The target is a MarR family transcriptional regulator from Halorubrum.

Target sequence: MDRINKTDFKILEALADGERNIAANIALEIDANRGYINNRFSYLLSRDLVQRVGPKERSGLYQITEKGEVAVEHKQKYINDTVDNFESFVEDRLSEQTDSG

Starting antibody Fv, numbered sequentially along each chain: VH: QVQLQESGPGLVKPSETLSLTCTVSGGSVSNDNSNWGWIRQPPGKGLEWIGSIFANGKAYYNPSLKSRVTISVDTSKNQFSLKMNSMTAADTAVYYCARVDYSSGDSGPGGPLGPFQYWGQGTLVTVSS VL: QSALTQPPSVSGAPGQRVAISCTGSSANISNWYAVHWYQQLPRTAPKLLIYGNNRRPSGVPDRFSGSQSGTSASLVITGLQPEDEADYFCQSEGDDDDEAVFGTGTKVTVL

Modelled complex:
């Protein structure tokens, strides 16, 4: 809804190598409840920080987005509260990266 | 649809062990999308989280109570339970069981140990000689 | 475990606005996890009123609203009504995902 919580960052960091993964594996890796992690994936999808991948509509595979990678890269600014609006900061950084091509 | 009902003794002697059971109906205690908590409230005072347990048996406890509290699940009876050792008068309270449920869609940035959407009616436990 | 700090009581006349604060340390209320609010009518179990800082469950009137900033959260009741006379509790979670923490509670009195 309005922020990226600690579990959300753990999910994004677990996906930061760019590999595809399923929620059950991520839950095991970060030692968290699978149902809670599924709920967080729904949130992360709505914020465009992760995306569904694969040929099937319900493959259950997720991958971090470029926006998600930018969020992870600048996690410390979020933790230290050094920017006024982190989500806007992330989106601005993403626009600058895509425009540089 | 999910209902929770506490059962157990209303009176416990000092130094004895409290044993409470929460019976779950309209849903399963084994549900991977839920966790189950115990919260207490001394008369006229606030709420205190005691602990919570997940379907896989992993439990988390209030650090102030952890040394004397055990929460467990009995899947065959669709129940979860609280045991609290070494009861004192300060432990006199209404004891609630409660459920956190993650199966809804977008729930915002909440953590794993809340919100408690479903509550039992509560049971008063008095510690008295 | 340290409870979150709430004022013991607030009051208002019908139709007025009241606000209830919920304050903790950075370990209890932080940028990480949302705050939830519960309403407790006399001799009843608590009922979820606000979750995820500002979300209302179905059936909760829109005169109840919530917000969170830094280590502080707020519940606001506008258009105060007699049935709003109750105790209100906030709840947060610790940074390590291993504890839930309730506030000390606030009695709302409708004058």
């Amino acid at each position: 809804m309005d922020r990226i919580n600690k579990t959300d960052f753990k999910i994004l960091e677990a996906l930061a190598d760019g590999e595809r993964n399923i929620a059950a594996n991520i839950a095991l890796e970060i030692d968290a409840n699978r149902g809670y992690i599924n709920n967080r994936f729904s949130y992360l999808l709505s914020r465009d920080l992760v995306q569904r991948v694969g040929p099937k509509e319900r493959s259950g595979l997720y991958q971090i987005t470029e926006k998600g990678e930018v969020a992870v890269e600048h996690k410390q600014k979020y933790i230290n509260d050094t920017v006024d609006n982190f989500e806007s900061f992330v989106e601005d950084r993403l626009s600058e990266q895509t425009d540089s091509g | 649809q999910v209902q929770l009902q506490e059962s157990g003794p209303g009176l416990v002697k000092p130094s004895e062990t409290l044993s409470l059971t929460c019976t779950v109906s309209g849903g399963s205690v084994s549900n991977d999308n839920s966790n189950w908590g115990w919260i207490r409230q001394p008369p006229g005072k606030g709420l205190e989280w005691i602990g919570s347990i997940f379907a896989n048996g992993k439990a988390y406890y209030n650090p102030s109570l952890k040394s004397r509290v055990t929460i467990s699940v009995d899947t065959s009876k669709n129940q979860f339970s609280l045991k609290m050792n070494s009861m004192t008068a300060a432990d006199t309270a209404v004891y609630y069981c409660a459920r956190v449920d993650y199966s809804s869609g977008d729930s915002g940035p909440g953590g794993p140990l809340g919100p408690f959407q479903y509550w039992g009616q509560g049971t008063l436990v008095t510690v008295s000689s | 475990q340290s409870a979150l700090t709430q004022p013991p009581s607030v009051s208002g006349a019908p139709g007025q606005r009241v606000a209830i604060s919920c304050t903790g340390s950075s370990a209890n209320i932080s940028n990480w996890y949302a705050v939830h609010w519960y309403q407790q009518l006399p001799r009843t179990a608590p009922k979820l009123l606000i979750y995820g800082n500002n979300r209302r469950p179905s059936g909760v009137p829109d005169r109840f609203s919530g917000s969170q900033s830094g280590t502080s959260a707020s519940l606001v009741i506008t258009g105060l009504q007699p049935e709003d006379e109750a105790d209100y509790f906030c709840q947060s979670e610790g940074d390590d995902d291993d504890e839930a923490v309730f506030g000390t509670g606030t009695k709302v009195t409708v004058l």

All structures and effects described here are computed predictions for the binding interface, not measurements.

Round 1. What does heavy G110P/light W32Y do to the starting design, our first baseline?

Result: The variant is expected to be a much weaker binder. In CDR-H3, heavy Gly110 made backbone hydrogen bonds to target Asn5 and Tyr36; proline, which lacks an amide hydrogen, keeps only the Tyr36 bond. In CDR-L1, light Tyr32 preserves most of tryptophan's packing, trading target Tyr78 for Lys75. Neither replacement is tested alone.

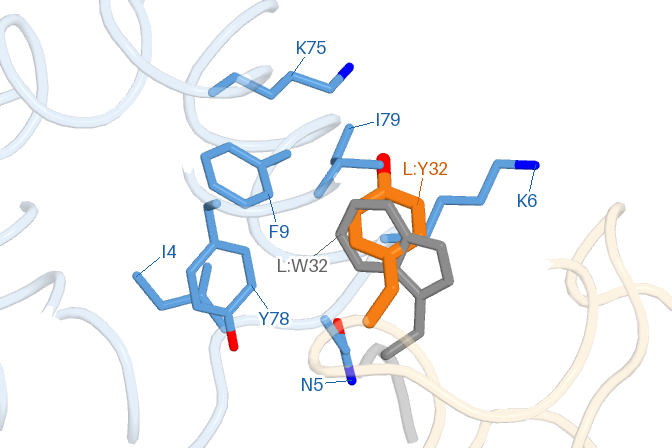
Light W32Y near target Asn5, Lys6, Phe9 and Ile79, with the old side chain gray, the new one orange and target residues blue. The close-ups each come from a single predicted structure, whose polar contacts are dashed; the description keeps to bonds found in a majority of the models.

Round 2. How does heavy G111Y/light Y33Q compare with the baseline?

Result: A weaker binder is expected. Heavy Tyr111 reaches target Asn5, but light Gln33 keeps only the packing against target Lys6, giving up tyrosine's contacts with Asn5 and Thr7. The pose shifts and heavy Gly108 and Pro109 lose hydrogen bonds, perhaps because the new ring crowds the loop.

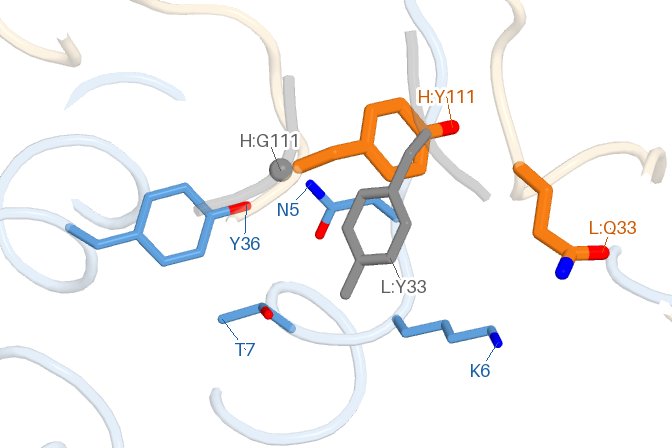
Light Y33Q and heavy G111Y beside target Asn5, Lys6, Thr7 and Tyr36.

Round 3. What follows from heavy G110P/light Y33G?

Result: This pair is expected to give a much weaker binder. The complex cannot be placed reliably, so new contacts are unknown. Plausibly, it suffers from constraining a hydrogen-bonding backbone while removing a ring that lay against target Asn5 and Lys6.

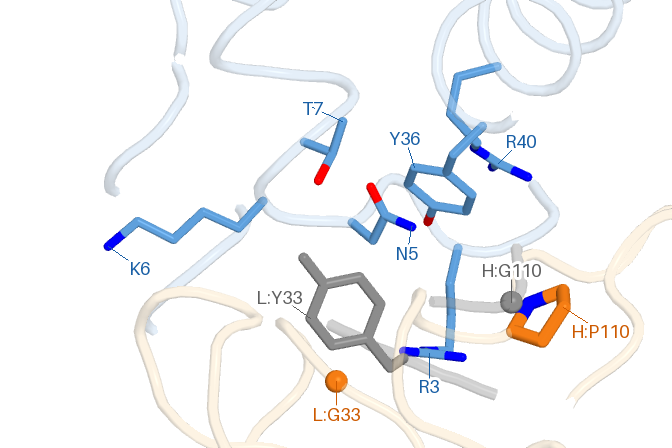
Heavy G110P and light Y33G with target Asn5, Lys6, Thr7 and Tyr36.

Round 4. Where does heavy P112G/light W32Y lead?

Result: It leads to what is expected to be a much weaker binder. Heavy Pro112 rested against target Tyr36, which glycine only grazes. Light Tyr32 retains tryptophan's packing partners except target Tyr78, while light Asp96 loses its salt bridge to target Lys6. Uncovering Tyr36 may be part of the cost.

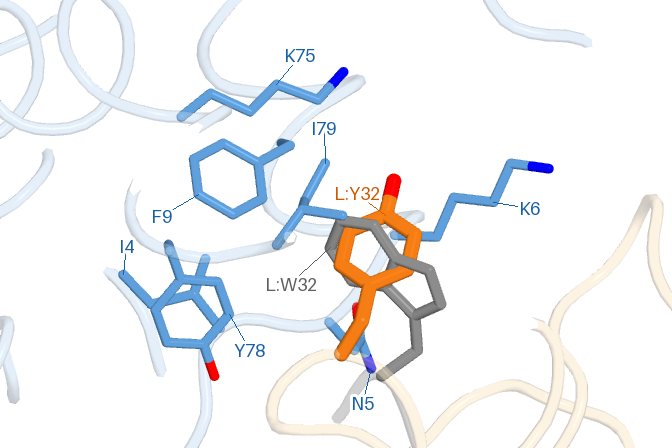
Light W32Y among target Asn5, Lys6, Phe9, Tyr78 and Ile79.

Round 5. What happens with heavy P109Y/P112M?

Result: The design is expected to be a stronger binder and becomes the baseline. Heavy Pro109 contacted target Arg3 and Asn5; tyrosine instead hydrogen-bonds to Asp2 and lies against Asp2 and Tyr43, a plausible fit for a ring with a polar tip. Heavy Met112 keeps target Tyr36 covered. Either replacement could carry the gain.

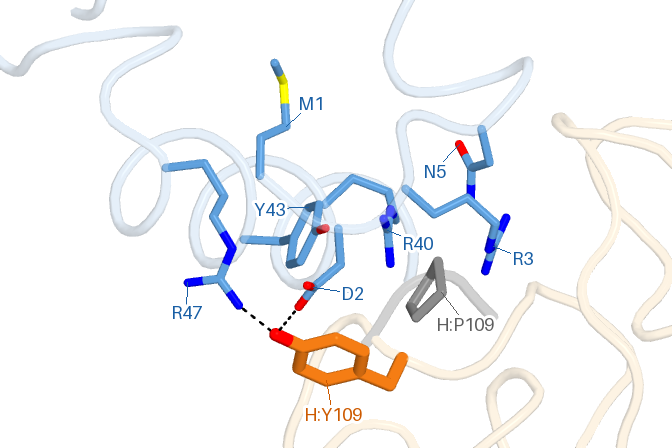
Heavy P109Y near target Asp2, Arg3, Asn5 and Tyr43.

Round 6. How does light N31H/W32F/N53V fare?

Result: It is expected to bind about as well as the baseline, which stays. Light His31 still contacts target Tyr78, though without asparagine's side-chain hydrogen bond. Light Phe32 covers much the same surface as tryptophan, and light Val53, in CDR-L2, only brushes target Arg3.

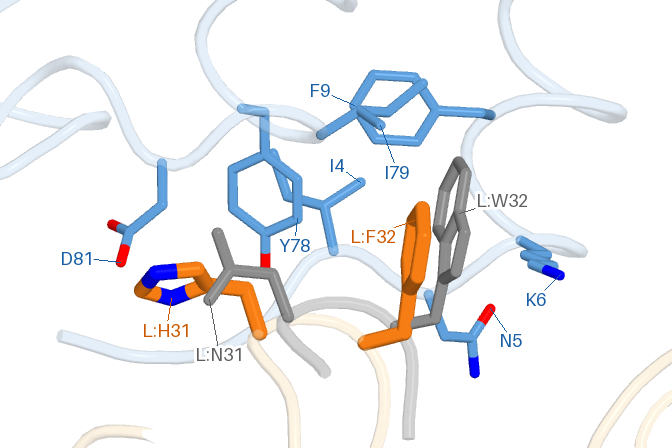
Light W32F and N31H beside target Lys6, Phe9, Tyr78 and Ile79.

Round 7. What about heavy G108L/light W32F/N53V?

Result: A stronger binder is expected, and all three replacements enter the baseline. Heavy Leu108 keeps glycine's backbone hydrogen bond to target Arg40 and adds packing against Asn39 and Tyr43 on the same helix. The light replacements make the contacts seen in round 6. That points toward leucine as the source of the gain, although the return to light Asn31 also separates the two variants.

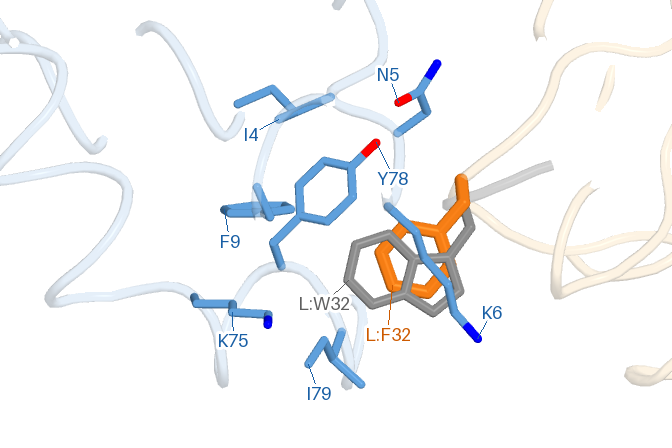
Light W32F among target Asn5, Lys6, Phe9, Tyr78 and Ile79.

Round 8. What is the effect of heavy G105F/light F32Y?

Result: This is expected to be a stronger binder, so both replacements are carried forward. Their own contacts do not explain why: heavy 105 has no lasting target contact before or after, and light Tyr32 loses phenylalanine's contact with target Tyr78. Elsewhere, heavy Gly110 regains its bond to target Asn5 and light Asp97 forms a salt bridge with target Lys10. Evidently, tyrosine at light 32 can work despite rounds 1 and 4.

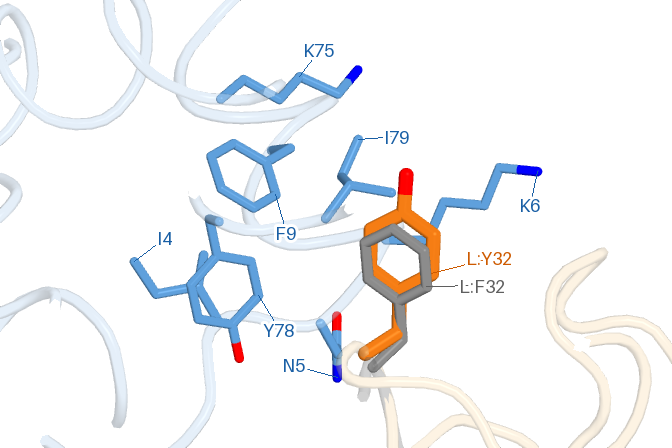
Light F32Y among target Asn5, Lys6, Phe9, Tyr78 and Ile79.

Round 9. How does the baseline respond to heavy K58N/V100T/M112G?

Result: The variant is expected to be a far weaker binder, and no dependable complex emerges. Neutral asparagine cannot reproduce the salt bridge from heavy Lys58, in CDR-H2, to target Asp31. Glycine again strips away the side chain that covered target Tyr36. Heavy Val100 had no stable target contact, so any effect there is probably indirect.

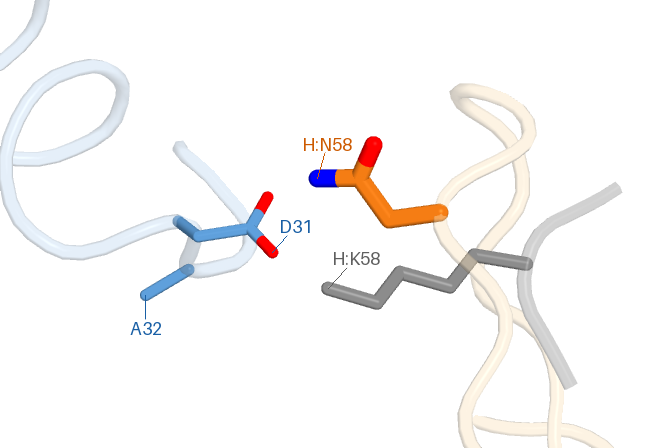
Heavy K58N beside target Asp31 and Ala32.

Round 10. What comes of heavy Y102P/L108F/G111S?

Result: Expect a much weaker binder. Heavy Tyr102 lay across target Gly35, Tyr36 and Asn39, with a backbone hydrogen bond to Asn39; proline keeps none of this, a likely cost. Heavy Phe108 holds target Arg40 and Tyr43 but swaps Asn39 for Ser42, while heavy Ser111 adds little.

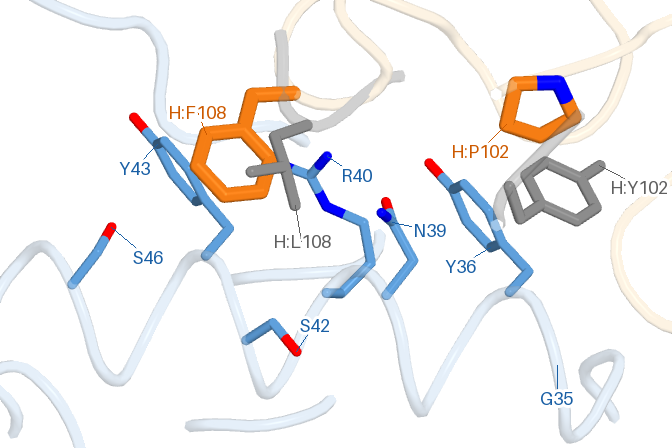
Heavy L108F and Y102P along target Gly35, Tyr36, Asn39, Ser42 and Tyr43.

Round 11. What does heavy Y109G/light D95E change?

Result: The pair is expected to make a much weaker binder. Without its ring, heavy 109 lets go of target Asp2 and Tyr43. In CDR-L3, light Glu95 keeps aspartate's charge but loses the backbone hydrogen bond to target Lys6, so charge alone seems insufficient to preserve that contact.

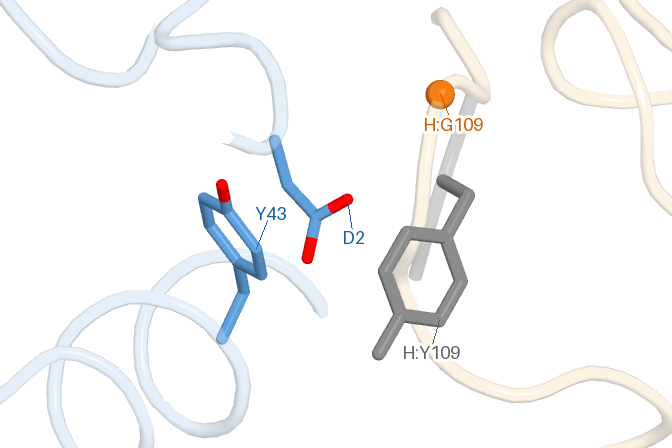
Heavy Y109G with target Asp2 and Tyr43.

Round 12. How does heavy L108N/G110E compare?

Result: A far weaker binder is expected. Heavy Glu110 gains a salt bridge to target Arg3 and keeps the bond to Asn5. However, polar heavy Asn108 abandons leucine's contacts with target Asn39, Arg40 and Tyr43, and heavy Tyr102 and Ser107 lose their hydrogen bonds to Asn39. The new charge pair apparently cannot offset those losses.

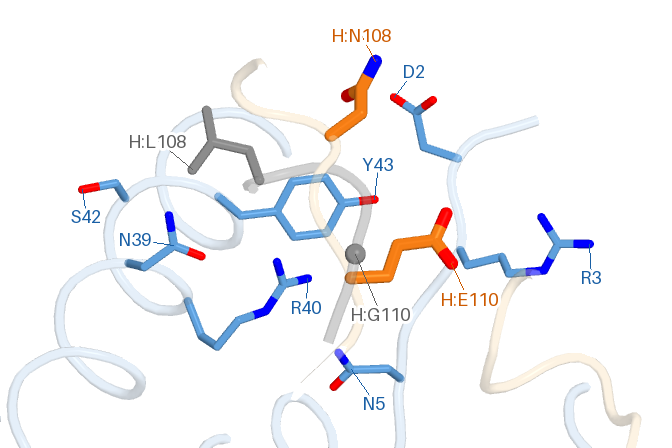
Heavy G110E and L108N near target Arg3, Asn5, Asn39, Arg40 and Tyr43.

Round 13. What happens under heavy N33Y/G111M?

Result: This design is expected to be a much weaker binder. Heavy Tyr33, in CDR-H1, merely skims target Gly35 and Asn38, and heavy Met111 scarcely meets target Tyr36. Meanwhile, heavy Tyr102 loses its packing against target Gly35. The added bulk may disturb neighbors without finding a surface of its own.

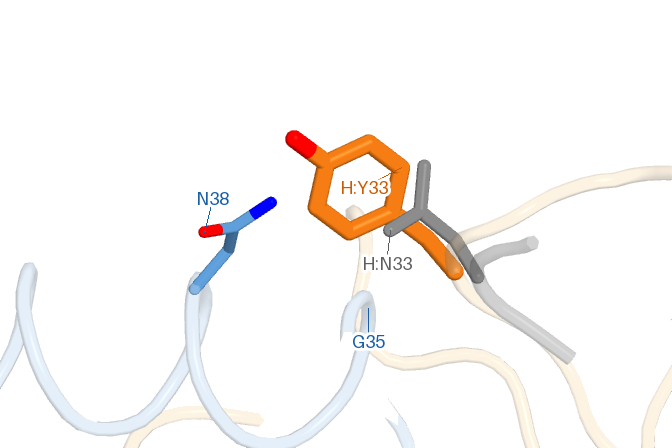
Heavy N33Y beside target Gly35 and Asn38.

Round 14. Where does heavy Y109L/light Y32R leave the design?

Result: It is expected to be a far weaker binder. Heavy Leu109 fails to hold target Asp2 and Tyr43, suggesting that hydrophobicity alone cannot replace tyrosine. Light Arg32 leaves target Asn5, Lys6, Phe9 and Ile79 for Tyr78; a positive charge probably suits this partly nonpolar, lysine-flanked patch poorly.

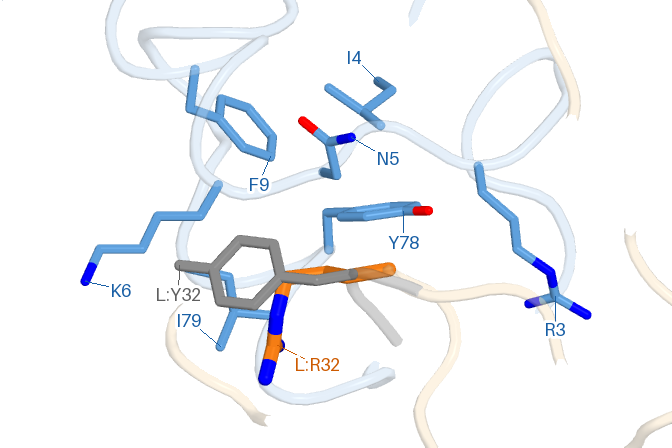
Light Y32R among target Asn5, Lys6, Phe9, Tyr78 and Ile79.

Round 15. What is the outcome of heavy D32N/L108Y/light Y33E?

Result: The combination is expected to be a weaker binder. Heavy 32 stays marginal, and heavy Tyr108 exchanges target Tyr43 for Tyr36. Light Glu33 forms a salt bridge with target Lys6 but gives up the ring's packing. Heavy Tyr102 and Ser107 again lose their hydrogen bonds to target Asn39, which may outweigh that bridge.

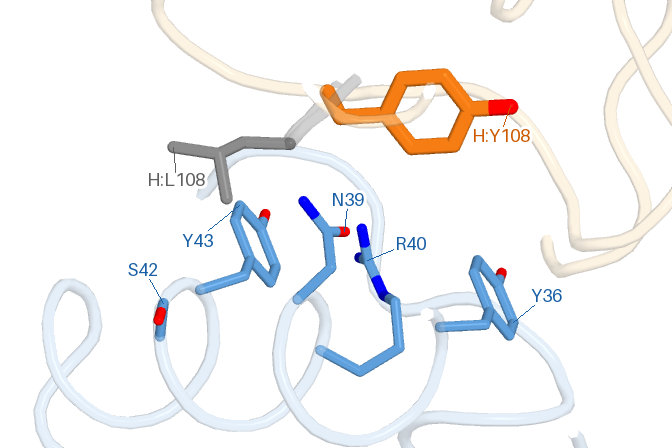
Heavy L108Y near target Tyr36, Asn39, Arg40 and Tyr43.

Round 16. How does heavy D32E/N33H/L108G fare?

Result: A much weaker binder is expected. Heavy Glu32 and His33 remain at the fringe, like the residues they replace. Heavy Gly108 loses leucine's packing and its bond to target Arg40, and heavy Tyr102 loosens from target Gly35 and Asn39. This agrees with the reading of round 7, without isolating leucine.

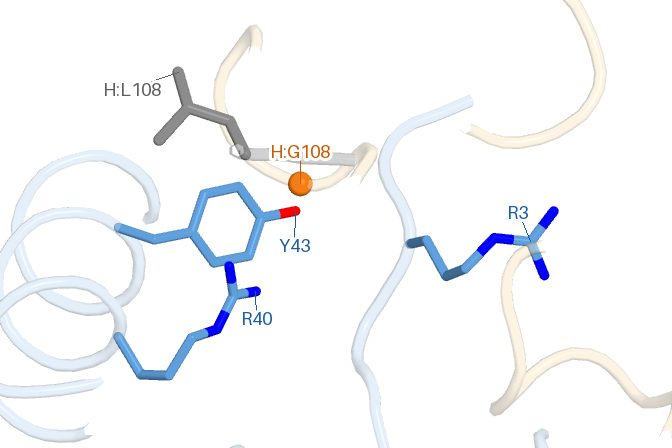
Heavy L108G near target Arg3, Arg40 and Tyr43, with the old binder laid onto the new pose.

The best design overall is the baseline from round 8, carrying heavy G105F/G108L/P109Y/P112M and light W32Y/N53V. Its interface is confidently predicted, and it is expected to be a much stronger binder than the start.

Final sequence: VH: QVQLQESGPGLVKPSETLSLTCTVSGGSVSNDNSNWGWIRQPPGKGLEWIGSIFANGKAYYNPSLKSRVTISVDTSKNQFSLKMNSMTAADTAVYYCARVDYSSFDSLYGGMLGPFQYWGQGTLVTVSS VL: QSALTQPPSVSGAPGQRVAISCTGSSANISNYYAVHWYQQLPRTAPKLLIYGVNRRPSGVPDRFSGSQSGTSASLVITGLQPEDEADYFCQSEGDDDDEAVFGTGTKVTVL

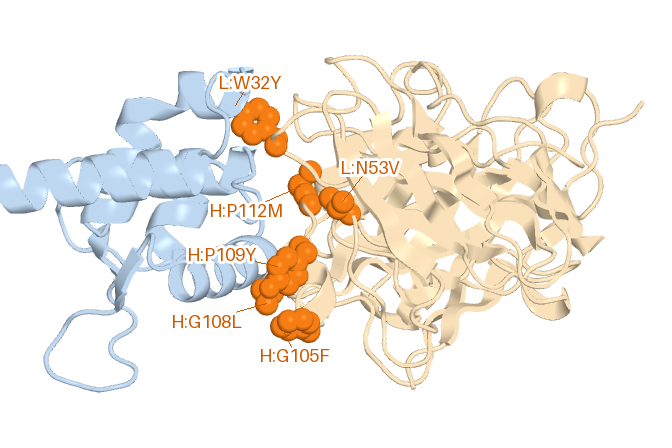
The whole final complex, with the target pale blue, the binder pale orange and side chains that differ from the start as orange spheres.

Against this target, the predictions favor a CDR-H3 that covers the helix bearing Tyr36, Asn39, Arg40 and Tyr43. That means tyrosine at heavy 102 and 109, leucine at 108, a nonpolar side chain such as methionine at 112, and Ser107 hydrogen-bonding to target Asn39. Heavy Phe54 and Lys58 hold the neighboring target Asn33 and Asp31.

On the light chain, they favor an aromatic ring at 32 against target Asn5, Lys6, Phe9 and Ile79, tyrosine at 33, and Asn31 against target Tyr78. Light Asp95, Asp96 and Asp97 engage target Lys6 and Lys10, while light Arg55 pairs with target Asp2.

The predictions argue against replacing the glycines at heavy 110 and 111, reducing heavy 108, 109 or 112 to glycine, and giving up packing for a new salt bridge. Because every round combined replacements, these preferences for individual positions remain inferences.